Side-chain replacements in a minibinder for an arrestin-like domain

The target is an arrestin-like N-terminal domain-containing protein from an Anaerolineae bacterium. Its binding site combines strand residues with loops rich in aromatic and charged side chains.

Target sequence: MATEFDILIHGGYDDLGVKYFRPGETIQGNVTVIPDKDLNCRHLYIRLLWHTEGRGTRYLDKVEEMDVYQGNLQQGMPRTFDYAFTLPRDPWSHEGHYISVVWKIQAQIDLSWSKDPTGEKVFVLTPRVESGSNTFA

The starting design is a minibinder of 79 residues: MKKFSEKDFKGKAKVYNLDSVTLIYLKKKDLDEAIKIVKKKLGKDDYEVEPEYDPFTNSVTFLSKDDDVVLQIIYDPDN

On the target, the site takes in Trp50, Tyr59, the loop from Arg55 to Thr57, the stretch from Asp90 to Ile99, and Arg128. Below, residues belong to the binder unless identified as the target's. Each step alters the template, meaning the best design so far, and is compared with it. All structures and changes in binding come from a computational model that judges predicted interfaces, and none is measured.

Step 1 puts arginine in place of Leu18. Under this variant, interaction with the target is predicted to be strongly disfavoured. The loop leucine lies against the target's Trp50 and Tyr59, whereas the arginine variant has no reliable placement. A long, charged side chain probably suits this aromatic patch poorly.

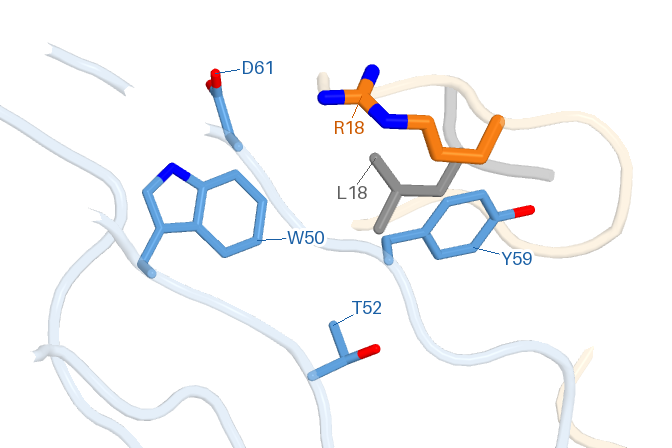
Arginine in place of Leu18 near the target's Trp50 and Tyr59, with the old side chain gray, the new one orange and target residues blue. Only one of the repeated predictions is pictured each time, with dashes for its possible hydrogen bonds; the discussion ignores those that don't recur across predictions.

Step 2 puts arginine in place of Glu52, and the takeaway is that predicted binding deteriorates. From the third strand, the glutamate both hydrogen bonds to the target's Tyr98 and rests against it. Arginine reverses the charge and cannot accept a hydrogen bond through its side chain, which may be why the complex becomes uncertain.

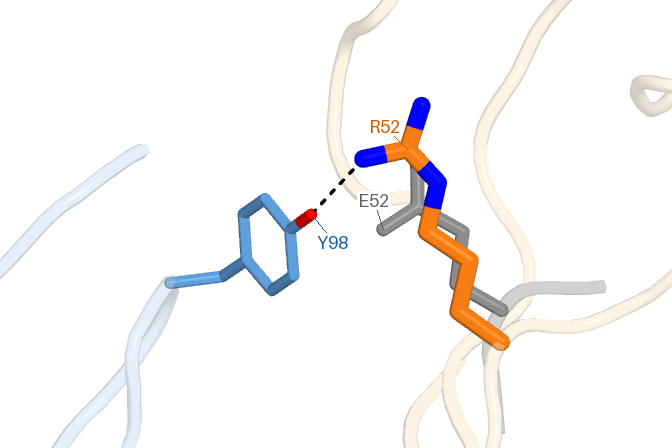
Arginine in place of Glu52, beside the target's Tyr98.

Step 3 puts serine in place of Glu52. Owing to this replacement, the modelled complex weakens, with no dependable arrangement emerging. Serine can hydrogen bond, but it may be too short to reach the target's Tyr98 as glutamate does.

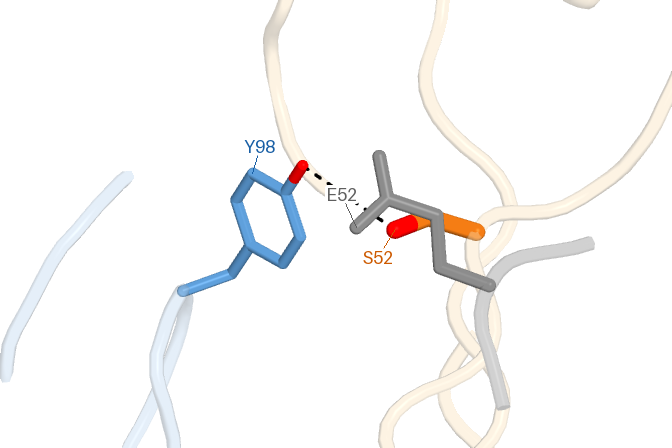
Serine in place of Glu52, with the target's Tyr98.

Step 4 puts leucine in place of Ile74, and interaction is expected to be disfavoured. The isoleucine, on the fifth strand, touches the target's His94; with leucine, the docking is unresolved. The two are isomers, so shape or isoleucine's greater preference for strands is a likelier cause than size.

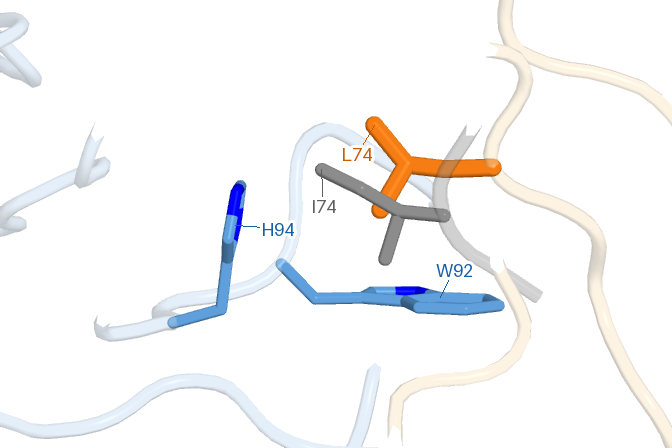
Leucine in place of Ile74, near the target's Trp92 and His94.

Step 5 puts tryptophan in place of Glu52. The computed verdict is that binding deteriorates. A large ring might in principle stack on the target's Tyr98, but no trustworthy complex results. Bulk apparently cannot substitute for glutamate's combination of reach and hydrogen bonding.

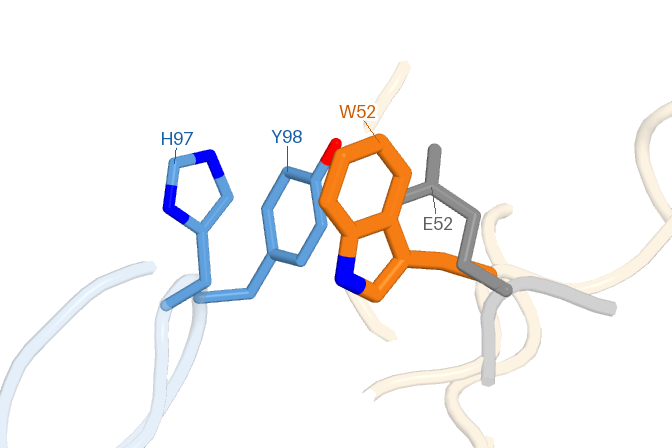
Tryptophan in place of Glu52, near the target's His97 and Tyr98.

Step 6 puts tyrosine in place of Lys14, and as a result the predicted complex weakens. The lysine, on the first strand, lies against the target's Asp90. Tyrosine removes a flexible, positive side chain from beside that acid, a plausible reason why the binder no longer settles into a clear position.

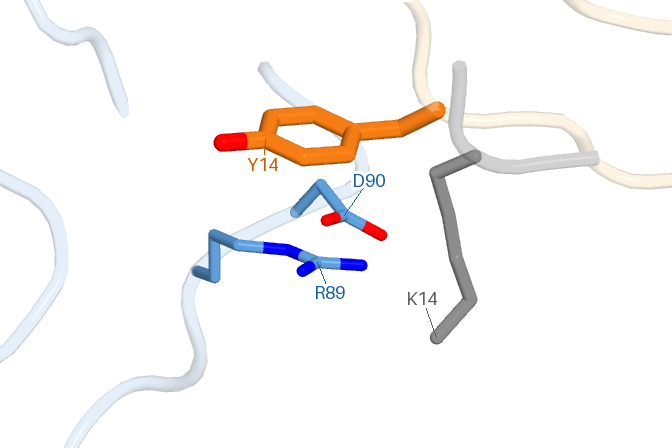
Tyrosine in place of Lys14, near the target's Arg89 and Asp90.

Step 7 puts arginine in place of Tyr25 and isoleucine in place of Leu63. Under this pair, modelled interaction is disfavoured. Tyr25, on the second strand, meets the target's Pro91 and Trp92 and hydrogen bonds to the latter's backbone, while Leu63, on the fourth, touches the target's Tyr98. The variant's geometry is uncertain, and either replacement could be responsible.

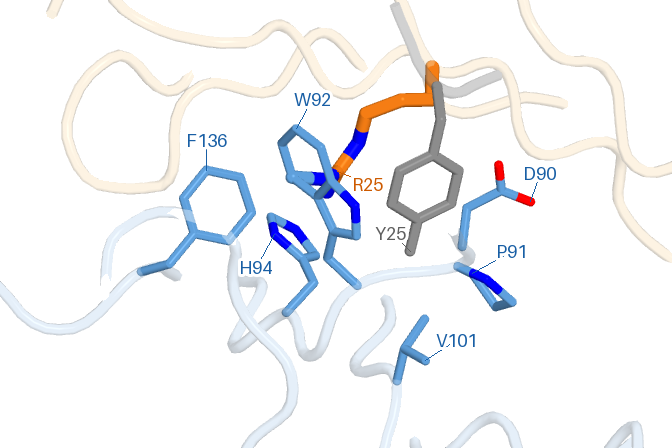
Arginine in place of Tyr25, near the target's Pro91, Trp92 and His94.

Step 8 puts arginine in place of Lys14 and asparagine in place of Ser59. The upshot is that predicted binding deteriorates, and no firm placement is found. Arginine keeps a positive charge for the target's Asp90, so charge alone may not suffice. However, the change at Ser59, which only grazes the target's His94, could also be the cause.

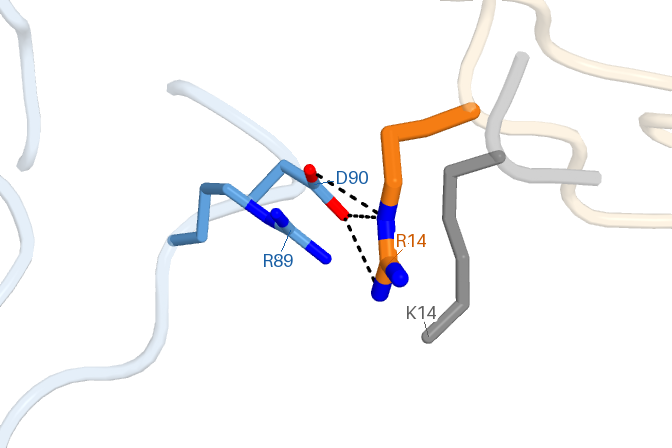
Arginine in place of Lys14, beside the target's Arg89 and Asp90.

Step 9 puts proline in place of Lys14. With this replacement the complex is expected to weaken, and its arrangement is again unclear. Proline lacks lysine's reach toward the target's Asp90 and also lacks a backbone amide hydrogen, so it may disturb the strand as well as the contact.

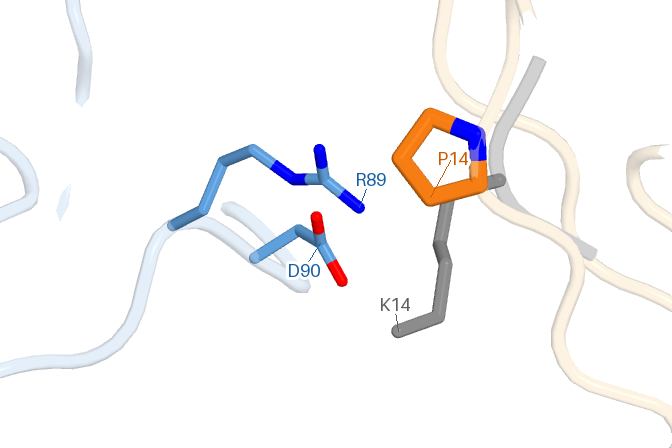
Proline in place of Lys14, with the target's Arg89 and Asp90.

Step 10 puts lysine in place of Glu52 and valine in place of Ile74. Interaction is predicted to be disfavoured, with no convincing fit. Lysine reverses the charge facing the target's Tyr98, and valine offers less surface to the target's His94. The effects cannot be separated, although both positions have already proved sensitive. The starting design remains the template.

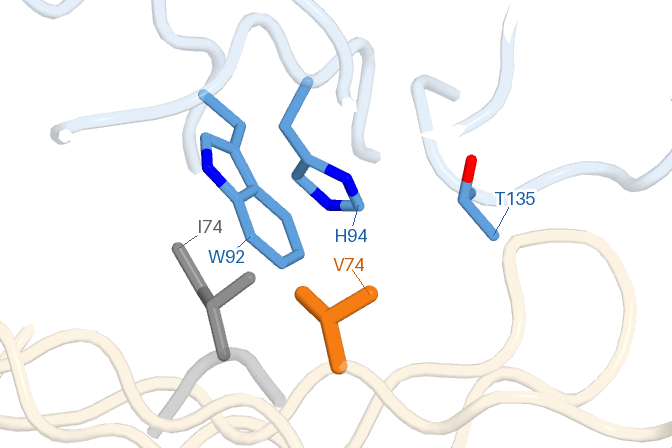
Valine in place of Ile74, near the target's Trp92 and His94.

Step 11 puts phenylalanine in place of Tyr25 and aspartate in place of Thr57. Here the takeaway is that predicted binding improves. Phenylalanine keeps the ring against the target's Pro91 and Trp92 but gives up the hydrogen bond. In its loop, Thr57 only brushes the target's His94 and Glu95, whereas aspartate settles against that histidine. Elsewhere, Leu18 leaves the target's Trp50, and Gln72 loses its hydrogen bond to the target's His94. Neither replacement can take sole credit, and both enter the template.

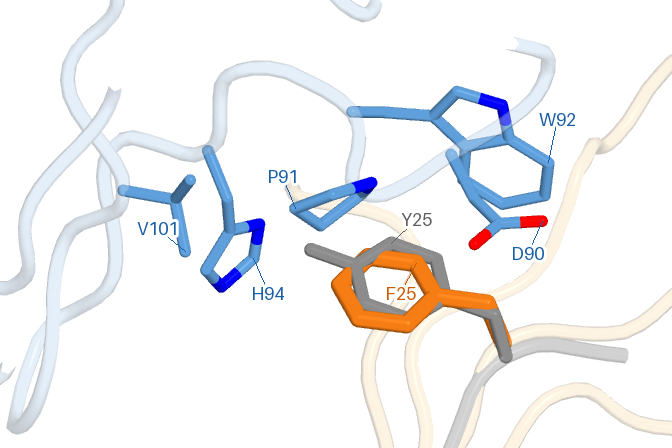
Phenylalanine in place of Tyr25, near the target's Pro91 and Trp92.

Step 12 puts tyrosine in place of Phe56 and isoleucine in place of Val69. The modelled complex stays about as strong as before. Neither ring at position 56 holds a lasting contact. Val69 touches the target's Arg55, Tyr98 and Ile99, but isoleucine does not keep these contacts, and Asp67 loses a salt bridge to that arginine. In possible compensation, Val70 meets the arginine and Gln72 regains its bond to the target's His94. The template is unchanged.

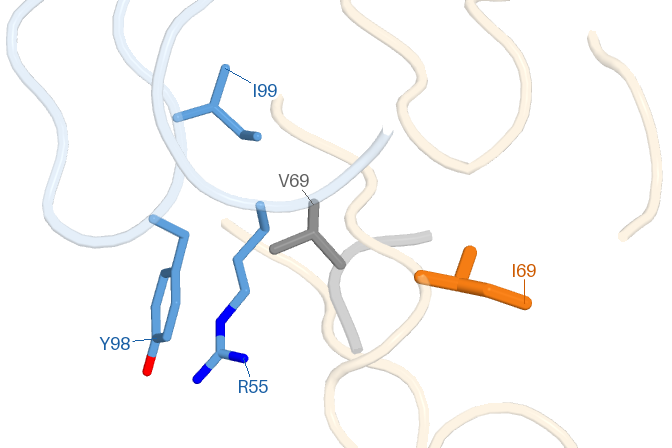
Isoleucine in place of Val69, near the target's Arg55, Tyr98 and Ile99.

Step 13 puts arginine in place of Phe25 and aspartate in place of Phe56. Under this variant, interaction is computed to be strongly disfavoured, and the binder cannot be placed reliably. Removing the ring that covers the target's Pro91 and Trp92 is a plausible cause, consistent with step 7. Arginine is never tested alone here, though, so the aspartate may contribute.

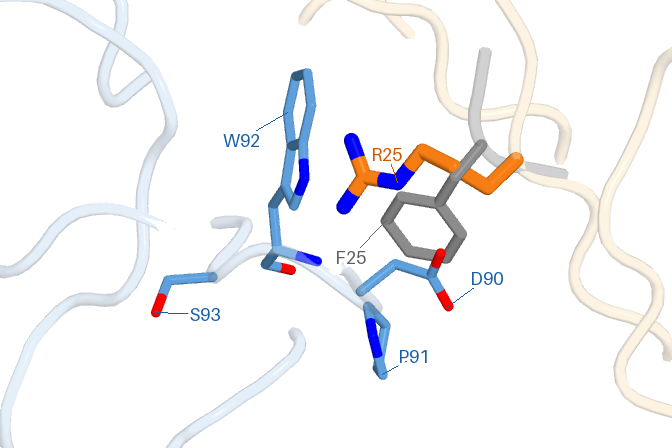
Arginine in place of Phe25, near the target's Asp90, Pro91 and Trp92.

Step 14 puts lysine in place of Leu23, and predicted binding deteriorates sharply. This second-strand leucine makes only glancing contact with the target's Thr52 and Val101, yet the lysine variant has no settled position. Even a lightly touching residue may occupy a place where a charge is costly to bury.

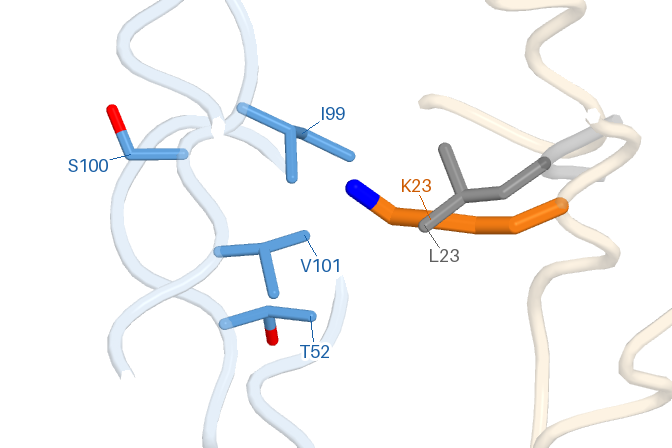
Lysine in place of Leu23, near the target's Thr52, Ile99 and Val101.

Step 15 puts valine in place of Leu18 and tryptophan in place of Asp19. Owing to this pair, the modelled complex weakens greatly and loses its defined arrangement. In the template, Leu18 rests on the target's Tyr59 and Asp19 skims the target's Thr57. Valine may fall short, tryptophan may crowd the loop, or both.

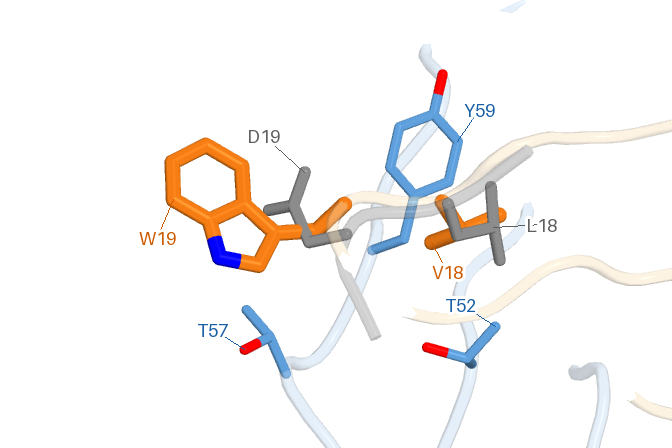
Valine and tryptophan in place of Leu18 and Asp19, near the target's Thr57 and Tyr59.

Step 16 puts phenylalanine in place of Leu63, and interaction is expected to be essentially unaffected. Both side chains lie against the target's Tyr98, and Leu18 recovers its contact with the target's Trp50. The position seems to have room for a ring without profiting from it, so the template keeps leucine.

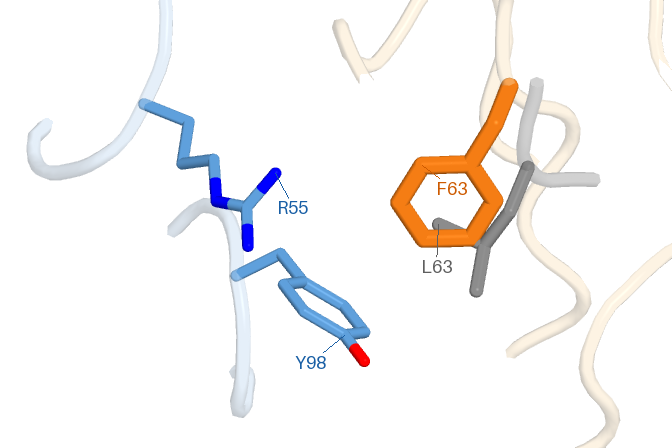
Phenylalanine in place of Leu63, near the target's Arg55 and Tyr98.

Step 17 puts lysine in place of Gln72. The computed result is that binding improves greatly. From the fifth strand, the template's glutamine hardly reaches the target's His94 and Ile99. Lysine lies against that histidine and hydrogen bonds both to it and to the backbone of the target's Ile99. Its longer chain and charged amino group appear to suit this loop, outweighing the loss of the salt bridge between Asp67 and the target's Arg55. Lys72 joins the template.

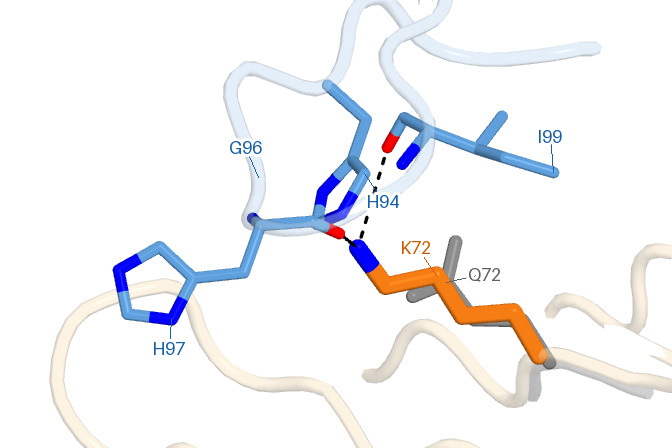
Lysine in place of Gln72, near the target's His94, Gly96, His97 and Ile99.

Step 18 puts isoleucine in place of Thr22, and owing to it the predicted complex strengthens. Neither side chain on this second strand has a persistent target contact, so the contacts do not explain the gain. Better packing within the binder is one possibility. Ile22 is carried forward.

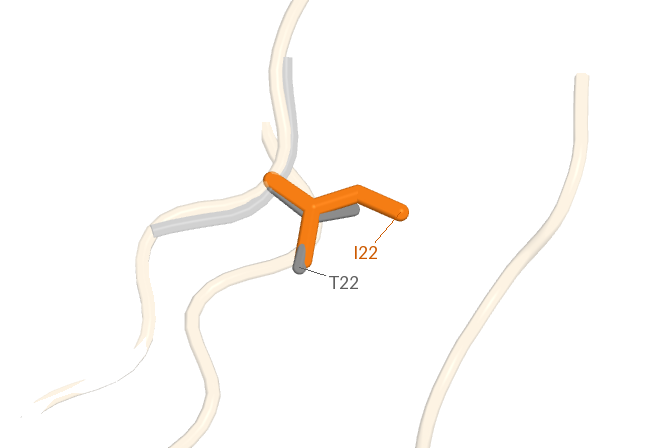
Isoleucine in place of Thr22, with no target residue close enough to be drawn.

Step 19 puts glycine in place of Asp46. Under this variant, modelled interaction is little affected. This loop position makes no regular contact with the target in either form, which fits its tolerance of the change. The template keeps aspartate.

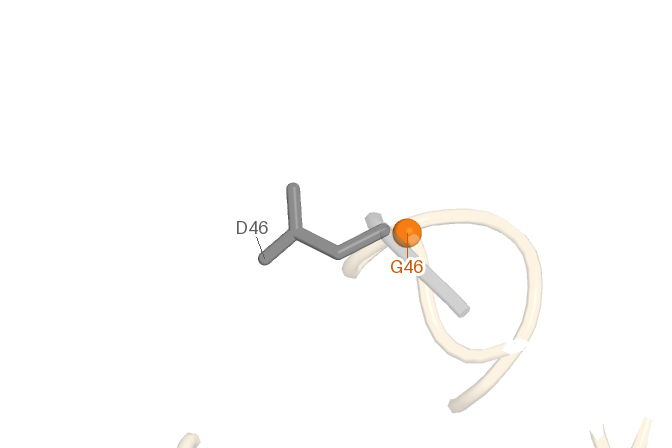
Glycine in place of Asp46, with no target residue near enough to be shown.

The best design overall is the template from step 18, carrying Ile22, Phe25, Asp57 and Lys72. It is predicted to bind far better than the starting design, and its interface is modelled with confidence.

Final sequence: MKKFSEKDFKGKAKVYNLDSVILIFLKKKDLDEAIKIVKKKLGKDDYEVEPEYDPFDNSVTFLSKDDDVVLKIIYDPDN

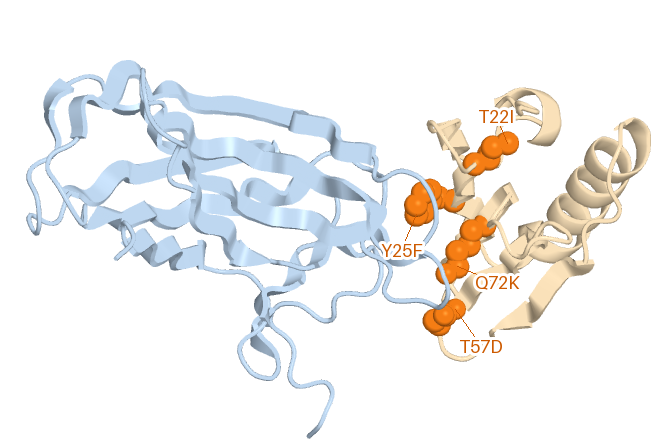
The whole final complex, with the target pale blue, the binder pale orange and side chains that differ from the start as orange spheres.

For this target, the predictions favour a binder that combines nonpolar packing with hydrogen bonds to the loop around the target's His94. The clearest single gain comes from lysine at position 72, which in the final model bonds to the target's His94 and to the backbone of its His97 and Ile99. Asp54 and Asp57 also bond to the target's His97, and Ile74 leans on the target's His94. The target's Tyr98 is best served by glutamate at 52, supported by Thr61, Val69 and either leucine or phenylalanine at 63.

The favoured nonpolar contacts are an aromatic ring at 25 for the target's Pro91 and Trp92, and leucine at 18 for its Trp50 and Tyr59. Lysine is preferred at 14, beside the target's Asp90, and isoleucine at 22, away from the interface. Tyr16, hydrogen bonded to the target's Asp90, and Asp78, in a salt bridge with its Arg128, also contribute contacts, though neither is varied. The predictions argue against positive charges at 18, 23, 52 and probably 25, and against replacing Lys14, Glu52 or Ile74, where even a close chemical relative cannot be assumed to fit.